# Fitting a nanobody to a tail fiber assembly protein

How does a binder satisfy polar side chains while covering greasy ones right beside them? This site on a Pseudomonas tail fiber assembly protein poses that problem, with helices that display glutamines and charged residues among aromatic rings. The structures here are computed, and every verdict on binding is a prediction from a modeled interface, not a measurement.

The target: MYKLTENPDAVIRLDDGSSIPRGHRWWDDYEAWLAGGNTPEPAFTDEELAAKAAAEAAAIESAWRDGEMQVAQQNVTAIDFGDESVPGTAAEWKAYWLELRAWKEGAEGWPDSAHRAARPA

The starting nanobody: QVQLVESGGGLVQAGGSLRLSCTASGRTFDDYIIAWFRQAPGKEREFLATVFWSTGNTYYMDSVKGRFTISRDKGKNTVYLQMDSLKPEDTAVYYCTARDFVYSEDEYWGQGTQVTVSS

Predicted structure:
């Protein structure tokens, strides 16, 4: 019984946990086992792949949120000190900042980027 | 209620450095903006820089950008202003302020600390 790894030139023999590289004498046993019509276990289960994808998406959304919260803070300060080049009002940027702060695990649609708050126009 | 106490002012030669401290007591600052202002004799108060307490995000006026650095230490409940490459024009009373970013119009001020830069 064998399991695939991320390395296409290595498999794990499940009986004893041995990592078997292509070119090792035990690789011939693995190929014979395949020729017998057997299928190795995948390197990752569907649950492991889904968890990995969710963690990656959450990391992206956290980084985007933190950057946008910094932008909102800076824009409120700029507006308060009379910078007319910044769109919107201080109140609108504060509301955006509050929406961003709530954008975390547990929020509706997290971590789907389609559910991101939008900047003031 | 928040009480602010500035320290670290003094006399320094042009080109020198000082680090000002602003220590707060009272309730937490979680959503507060902490700012430094200064006021030279006969002039209006001038905004210098802010730090957002929870994240450490900063904003600087162009007049001090590159020379002054605002920072905070949450463990000491303290905000700092590191002032480098000081000029006689930086002579002023320096104030720290605190206000809630979102909800409060309350603005707390320290009593100020004198900085004098000699030529």
């Amino acid at each position: 019984m064998y399991k695939l790894t991320e390395n296409p030139d290595a498999v794990i023999r499940l009986d004893d946990g041995s990592s078997i590289p292509r070119g090792h004498r035990w690789w011939d046993d693995y190929e014979a086992w395949l020729a017998g019509g057997n299928t190795p276990e995948p390197a990752f289960t569907d649950e492991e792949l889904a968890a990995k994808a969710a963690a990656e998406a959450a990391a992206i959304e956290s980084a985007w949120r933190d950057g946008e919260m910094q932008v909102a803070q800076q824009n409120v300060t700029a507006i308060d000190f009379g910078d007319e080049s910044v769109p919107g009002t201080a109140a609108e940027w504060k509301a955006y900042w509050l929406e961003l702060r709530a954008w975390k695990e547990g929020a509706e649609g997290w971590p789907d980027s389609a559910h991101r708050a939008a900047r003031p126009a | 209620q928040v009480q602010l106490v500035e320290s670290g002012g003094g006399l320094v030669q042009a080109g020198g450095s000082l680090r000002l401290s602003c220590t707060a007591s009272g309730r937490t600052f979680d959503d507060y903006i902490i700012a430094w202002f200064r006021q030279a004799p006969g002039k209006e108060r001038e905004f210098l820089a802010t730090v957002f307490w929870s994240t450490g995000n900063t904003y600087y006026m162009d007049s001090v950008k590159g020379r002054f650095t605002i920072s905070r230490d949450k463990g000491k409940n303290t905000v700092y202003l590191q002032m480098d490459s000081l000029k006689p024009e930086d002579t002023a009373v320096y104030y720290c302020t605190a206000r809630d970013f979102v909800y409060s119009e309350d603005e707390y001020w320290g009593q100020g600390t004198q900085v004098t830069v000699s030529s």

Numbering runs sequentially along each chain, not by an antibody scheme. Initially, the binder's CDR2 loop meets the target helix carrying Gln70 and Gln73, CDR3 covers target Trp97, and the framework touches target Phe81. Each trial edits the best binder so far, the parent sequence.

## Trial 1

We begin with Phe52 to Val, Asn57 to Leu and Tyr103 to Ala. Phe52 rests against target Gln73 and Trp97, Asn57 touches target Gln70 and hydrogen-bonds to Gln73, and Tyr103 has no steady partner.

The variant is predicted to bind worse. It finds no reliable placement, perhaps because a ring and an amide disappear together.

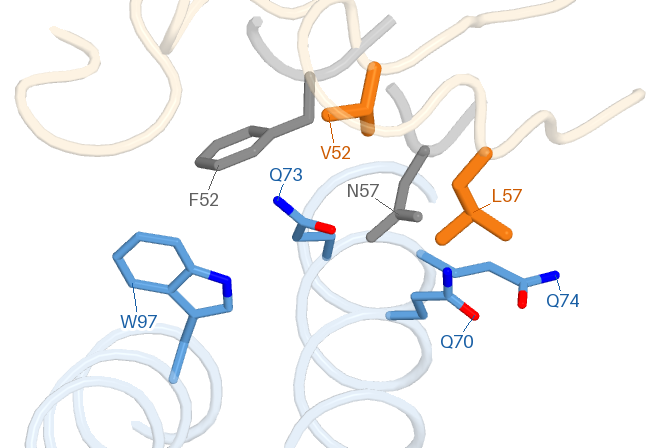
Asn57 to Leu and Phe52 to Val near target Gln70, Gln73 and Trp97, with old side chains gray, new ones orange and target residues blue. Only one of the repeated predictions is pictured each time, with dashes for its possible hydrogen bonds; the text goes by what most predictions agree on, which may be fewer bonds.

## Trial 2

Next come Arg99 to Lys, Val102 to Leu and Asp106 to Tyr. Arg99 forms a salt bridge with target Asp80 but lies near the target's positive Lys94. Val102 touches target Trp97 and Leu98, while Asp106 lacks steady contact.

This combination is predicted to bind far better and becomes the parent sequence. Lys99 loses the salt bridge and remains near target Lys94, and Tyr106 grazes target Phe81. Leu102 keeps valine's partners and adds target Lys94. Backbone hydrogen bonds appear from binder positions 102 and 103 to that lysine, and from binder Thr58 to target Gln74. Leucine's reach may improve the seating, but no edit is isolated.

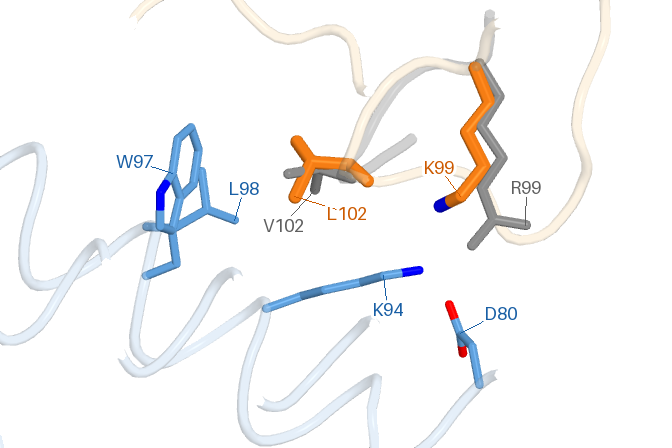
Val102 to Leu and Arg99 to Lys near target Asp80, Lys94, Trp97 and Leu98.

## Trial 3

Now take Phe101 to Trp, Ser104 to Thr and Tyr106 to Arg. Phe101 nestles among target Gln73, Val76, Lys94 and Trp97; the other two brush target Lys94 and Phe81, respectively.

The set is predicted to be damaging. Trp101 keeps those partners and adds a backbone hydrogen bond to target Lys94, but positions 104 and 106 disengage. Binder Asp31 loses its salt bridge to target Arg101, and binder Asn57 its hydrogen bonds to target Gln70 and Gln74, suggesting a shifted fit.

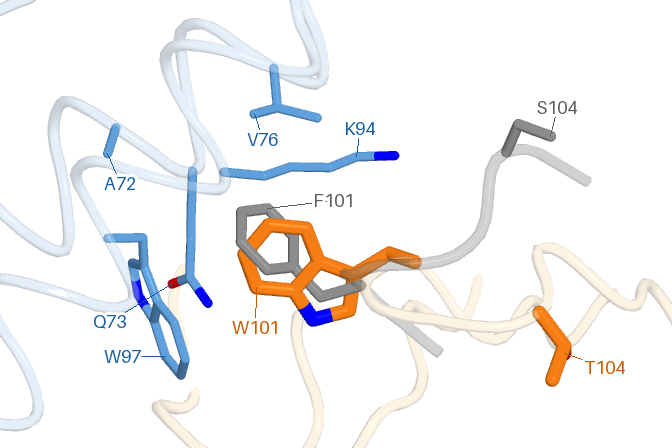
Phe101 to Trp and Ser104 to Thr near target Val76, Lys94 and Trp97.

## Trial 4

The edits are Phe52 to Leu and Tyr106 to Phe. Phe52 lies against target Gln73 and Trp97, and Tyr106 skims target Phe81.

The pair is predicted to bind much worse. Leu52 retains its neighbors, Phe106 loses steady contact, and binder Asn57 trades its hydrogen-bond network for a backbone bond to target Gln73. That disruption may explain the cost.

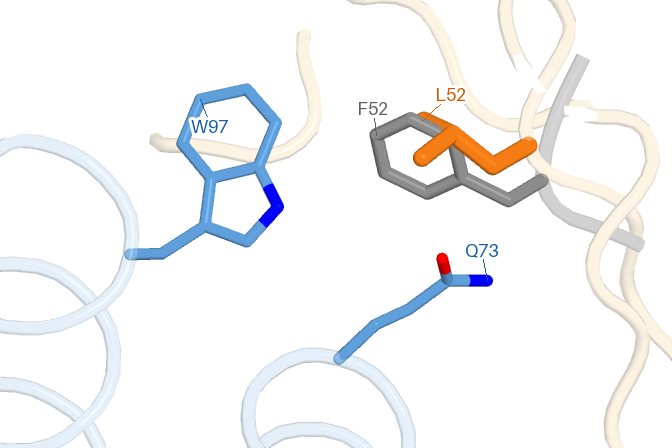
Phe52 to Leu beside target Gln73 and Trp97.

## Trial 5

Consider Phe52 to Ile, Tyr59 to Gln and Leu102 to Thr. Alongside Phe52's contacts, Tyr59 covers target Gln74, Thr77 and Ala78, and Leu102 covers target Lys94, Trp97 and Leu98.

These edits are predicted to be severely damaging. No convincing complex emerges, plausibly because so much nonpolar surface is removed.

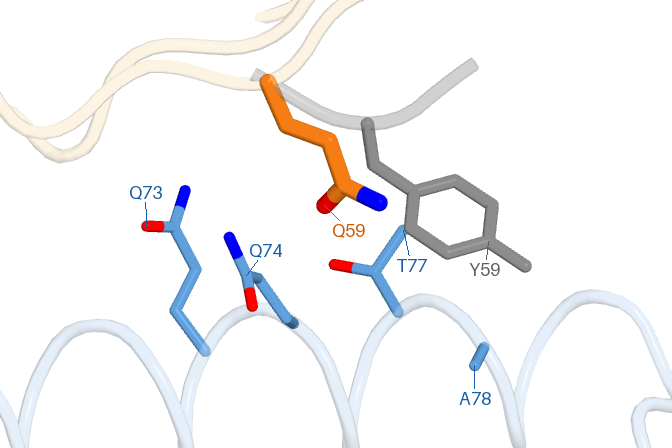
Tyr59 to Gln near target Gln74, Thr77 and Ala78.

## Trial 6

Here we have Tyr59 to His and Phe101 to Met. The first ring lies over target Thr77, the second between target Val76 and Trp97.

This design is predicted to bind far worse. Its position is uncertain, so we can only infer that one or both original rings help seat the binder.

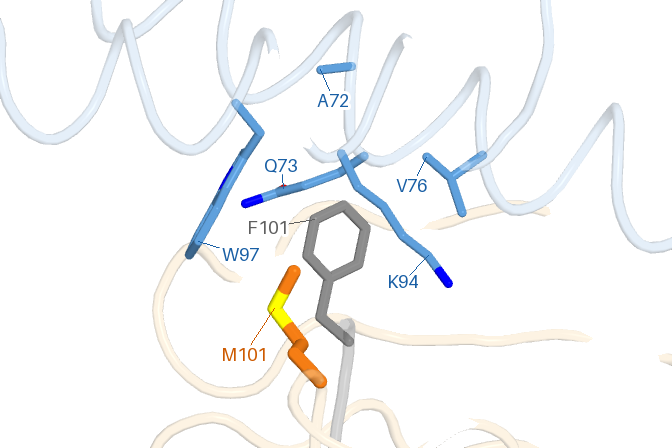
Phe101 to Met, overlaid on the parent's pose, near target Val76 and Trp97.

## Trial 7

This trial pairs Phe52 to Met with Asn57 to Ser. Phe52 touches target Gln73 and Trp97, while Asn57 hydrogen-bonds to the target's Gln73, Gln74 and Gln70 backbone.

Together they are predicted to be damaging. Methionine keeps the ring's partners, but serine hydrogen-bonds only to target Gln73, probably being too short to span the glutamines.

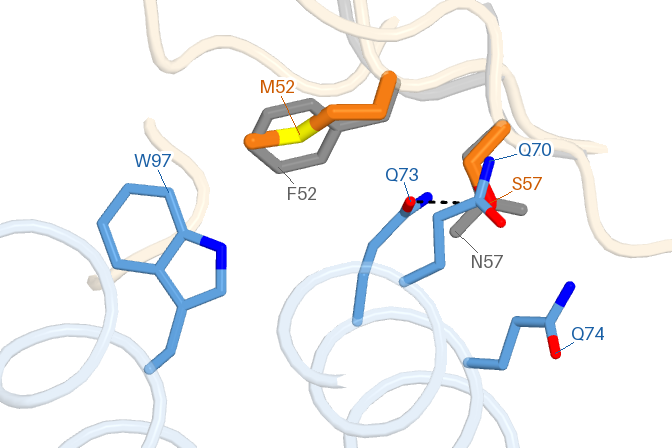
Asn57 to Ser and Phe52 to Met near target Gln70, Gln73, Gln74 and Trp97.

## Trial 8

Next are Ile33 to Leu and Thr58 to Ser. Ile33, in CDR1, grazes target Thr77, and Thr58 makes a backbone hydrogen bond to target Gln74.

The pair is predicted to be advantageous, and both edits enter the parent sequence. The contacts are unchanged and do not explain the gain.

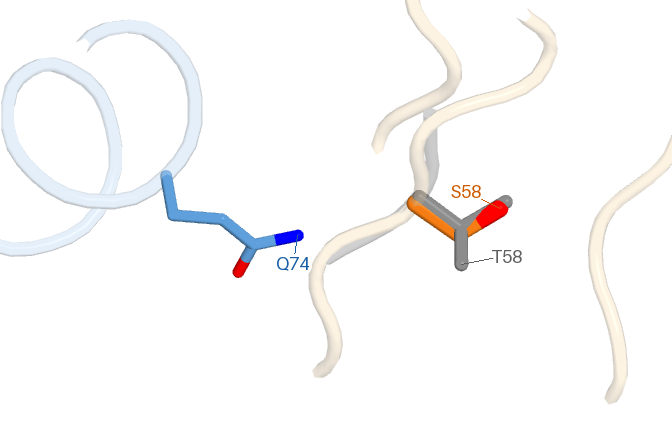
Thr58 to Ser beside target Gln74.

## Trial 9

Now come Phe52 to Ile, Tyr59 to Met and Tyr106 to Arg. These rings meet the target around Trp97, Thr77 and Phe81, respectively.

The result is predicted to bind much worse, with no dependable docking. Branched or flexible chains may substitute poorly for flat rings.

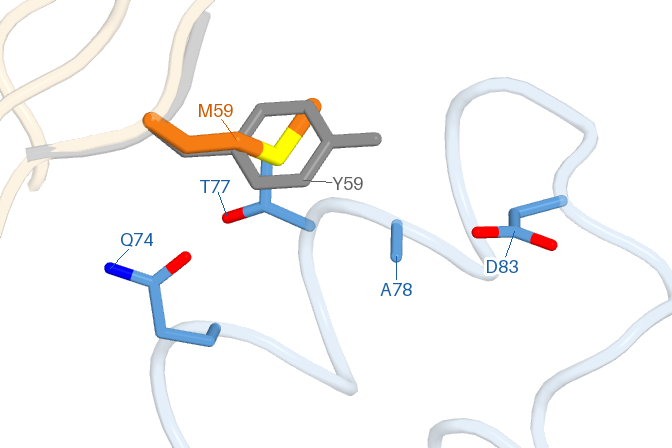
Tyr59 to Met, overlaid on the parent's pose, near target Gln74, Thr77 and Ala78.

## Trial 10

Take Leu33 to Phe, Ser58 to Thr and Tyr59 to Met. All three face the target helix between Gln74 and Ala78, Leu33 only lightly.

The combination is predicted to be highly damaging, and its placement is unresolved. Threonine served earlier parents, so suspicion falls on added bulk at 33 or the missing ring at 59.

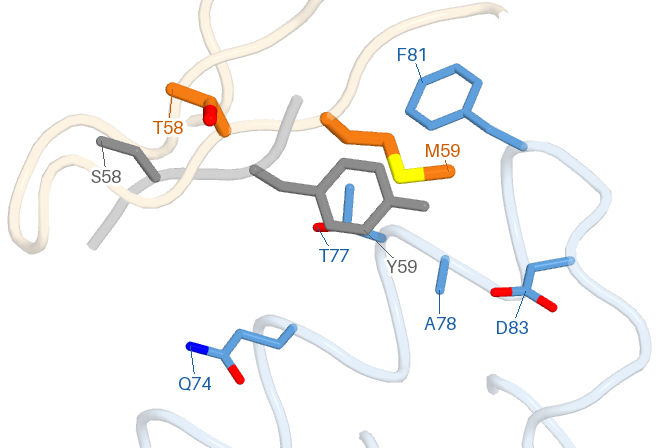
Tyr59 to Met and Ser58 to Thr near target Gln74, Thr77 and Ala78.

## Trial 11

Within CDR2, we have Phe52 to Asn, Thr55 to His and Asn57 to Ser. All three touch target Gln73, with Thr55 merely brushing it and Gln70.

This variant is predicted to bind far worse. No trustworthy arrangement appears, possibly because ring packing and amide bonding suffer together.

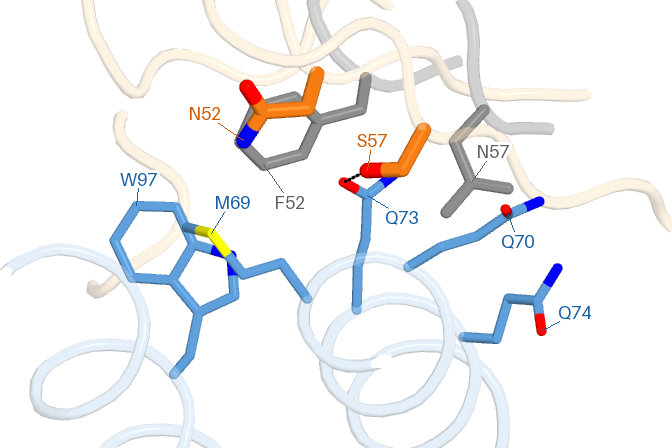
Asn57 to Ser and Phe52 to Asn near target Gln70, Gln73 and Trp97.

## Trial 12

The edits are Ser58 to Val, Phe101 to Arg and Tyr103 to Leu. Ser58 and Tyr103 make backbone bonds to target Gln74 and Lys94, respectively, and Phe101 sits against target Val76, Lys94 and Trp97.

They are predicted to be very damaging, leaving no clear binding geometry. A positive charge in a greasy spot beside a lysine is one plausible cause.

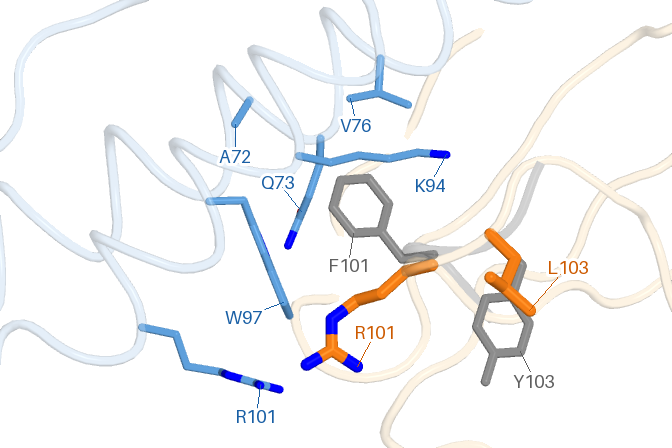
Phe101 to Arg and Tyr103 to Leu, overlaid on the parent's pose, near target Lys94 and Trp97.

## Trial 13

Here is a single edit, Asn57 to Asp, at the amide linking target Gln70, Gln73 and Gln74.

The design is predicted to bind much worse and cannot be placed reliably. Aspartate has a similar shape, but its charged side chain cannot donate hydrogen bonds, which seems costly in this parent sequence.

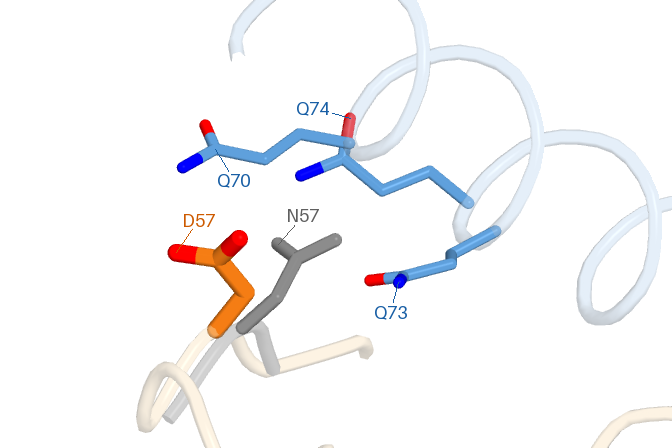
Asn57 to Asp among target Gln70, Gln73 and Gln74.

## Trial 14

Consider Asp31 to Gln, Thr55 to Tyr and Asn57 to Leu. Asp31 touches target Trp97 and pairs with target Arg101; the other two face the target's glutamines.

The trio is predicted to be severely damaging. With no credible complex to inspect, lost polar pairing and crowding at 55 remain guesses.

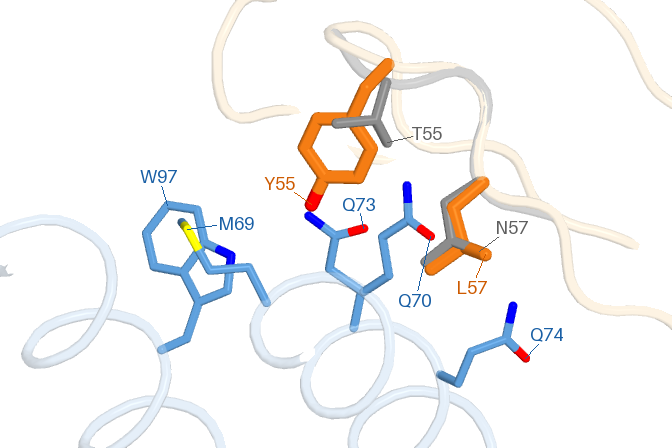
Asn57 to Leu and Thr55 to Tyr, overlaid on the parent's pose, near target Gln70, Gln73 and Gln74.

## Trial 15

Next come Phe52 to Tyr and Asn57 to Phe, changing the ring against target Trp97 and the amide among the target's glutamines.

This pair is predicted to bind far worse. Tyr52 hydrogen-bonds to the target's Thr77 and Gln73 backbone but leaves Trp97, and Phe57 simply leans on target Gln74. Binder Met61 replaces binder Phe37 against target Phe81, while binder Phe47 and Ser58 lose their links to target Thr77 and Gln74. The new contacts apparently cannot repay the losses.

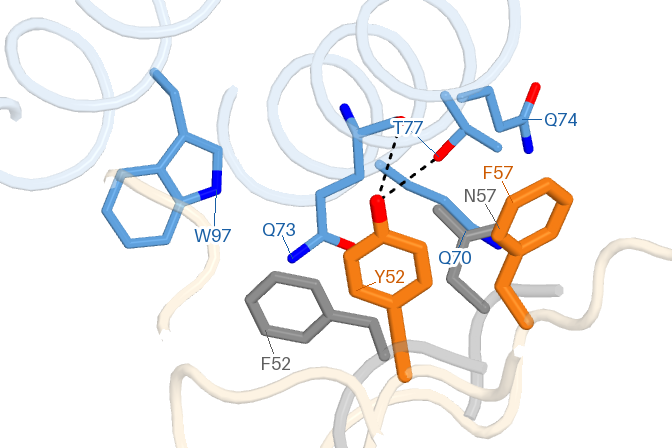
Asn57 to Phe and Phe52 to Tyr near target Gln73, Gln74, Thr77 and Trp97.

## Trial 16

Here is another single edit, Tyr103 to Ala. Tyr103 hydrogen-bonds through its backbone to target Lys94.

The edit is predicted to be advantageous and joins the parent sequence. Alanine keeps that bond, so the ring appears dispensable, although the contacts do not show why removing it helps.

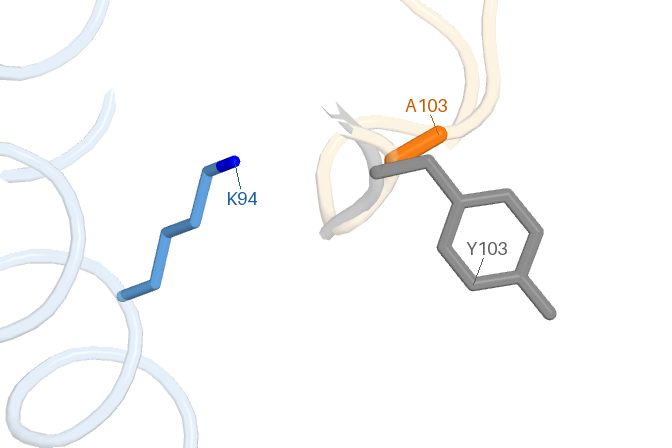
Tyr103 to Ala beside target Lys94.

## Trial 17

Now take Thr55 to Gly, Asn57 to Asp and Ser58 to Thr. Thr55 skims the target's glutamines, Asn57 bonds across them, and Ser58's backbone holds target Gln74.

The set is predicted to be tolerated, with about no change, so the parent sequence stays. Gly55 disengages, Asp57 only brushes the glutamines, and Thr58 keeps the backbone bond. Compare trial 13: glycine's flexibility may accommodate aspartate, though positions 58 and 103 also differ.

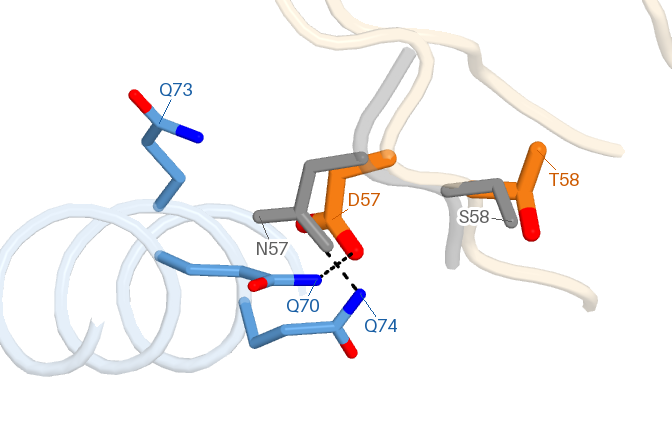
Asn57 to Asp and Ser58 to Thr near target Gln70, Gln73 and Gln74.

## Trial 18

The edits are Phe52 to Met, Leu102 to Val and Ala103 to Asp. Phe52 now touches target Gln73, Leu102 spans target Lys94, Trp97 and Leu98, and Ala103 bonds to that lysine.

The variant is predicted to bind much worse. Met52 reaches target Trp97 and the backbone bonds to target Lys94 survive, but Val102 lies against only target Leu98, and binder Asn57 loses its bond to target Gln70. These losses may outweigh new contacts with target Gln73.

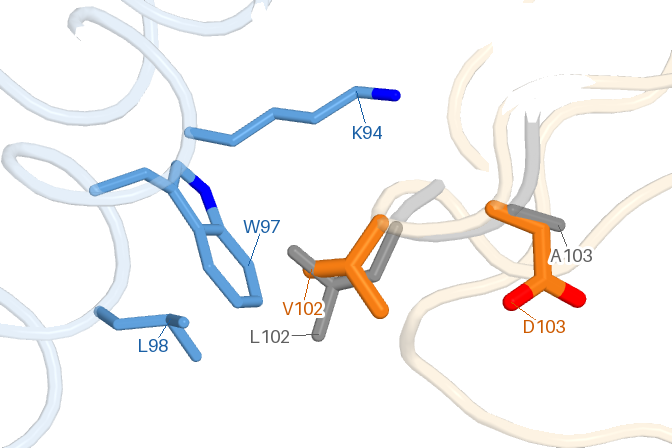
Leu102 to Val and Ala103 to Asp near target Lys94, Trp97 and Leu98.

## What this target wants

The best design comes from trial 16 and carries Leu33, Ser58, Lys99, Leu102, Ala103 and Tyr106. It is predicted to bind far better than the start, with moderate confidence in the modeled interface.

Its sequence: QVQLVESGGGLVQAGGSLRLSCTASGRTFDDYLIAWFRQAPGKEREFLATVFWSTGNSYYMDSVKGRFTISRDKGKNTVYLQMDSLKPEDTAVYYCTAKDFLASEYEYWGQGTQVTVSS

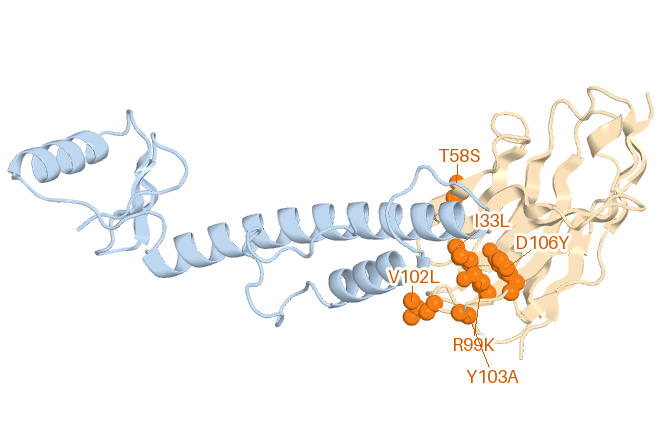
The final complex, with target pale blue, binder pale orange and side chains that differ from the start as orange spheres.

The predictions favor a nonpolar binder core: Phe52 against target Gln73, Tyr59 over target Thr77, and Phe101 and Leu102 around target Trp97. Every trial replacing one of these fares worse, although none isolates it. Around them, binder Phe37, Phe47 and Tyr106 cover target Phe81, and binder Asp31 pairs with target Arg101.

Among the target's glutamines, the predictions favor an amide at binder position 57, with aspartate tolerated in just one setting. Binder positions 58 and 103 bond through the backbone, so small side chains suffice. They disfavor combinations that strip the core rings, shorten Leu102 or put a greasy side chain at 57.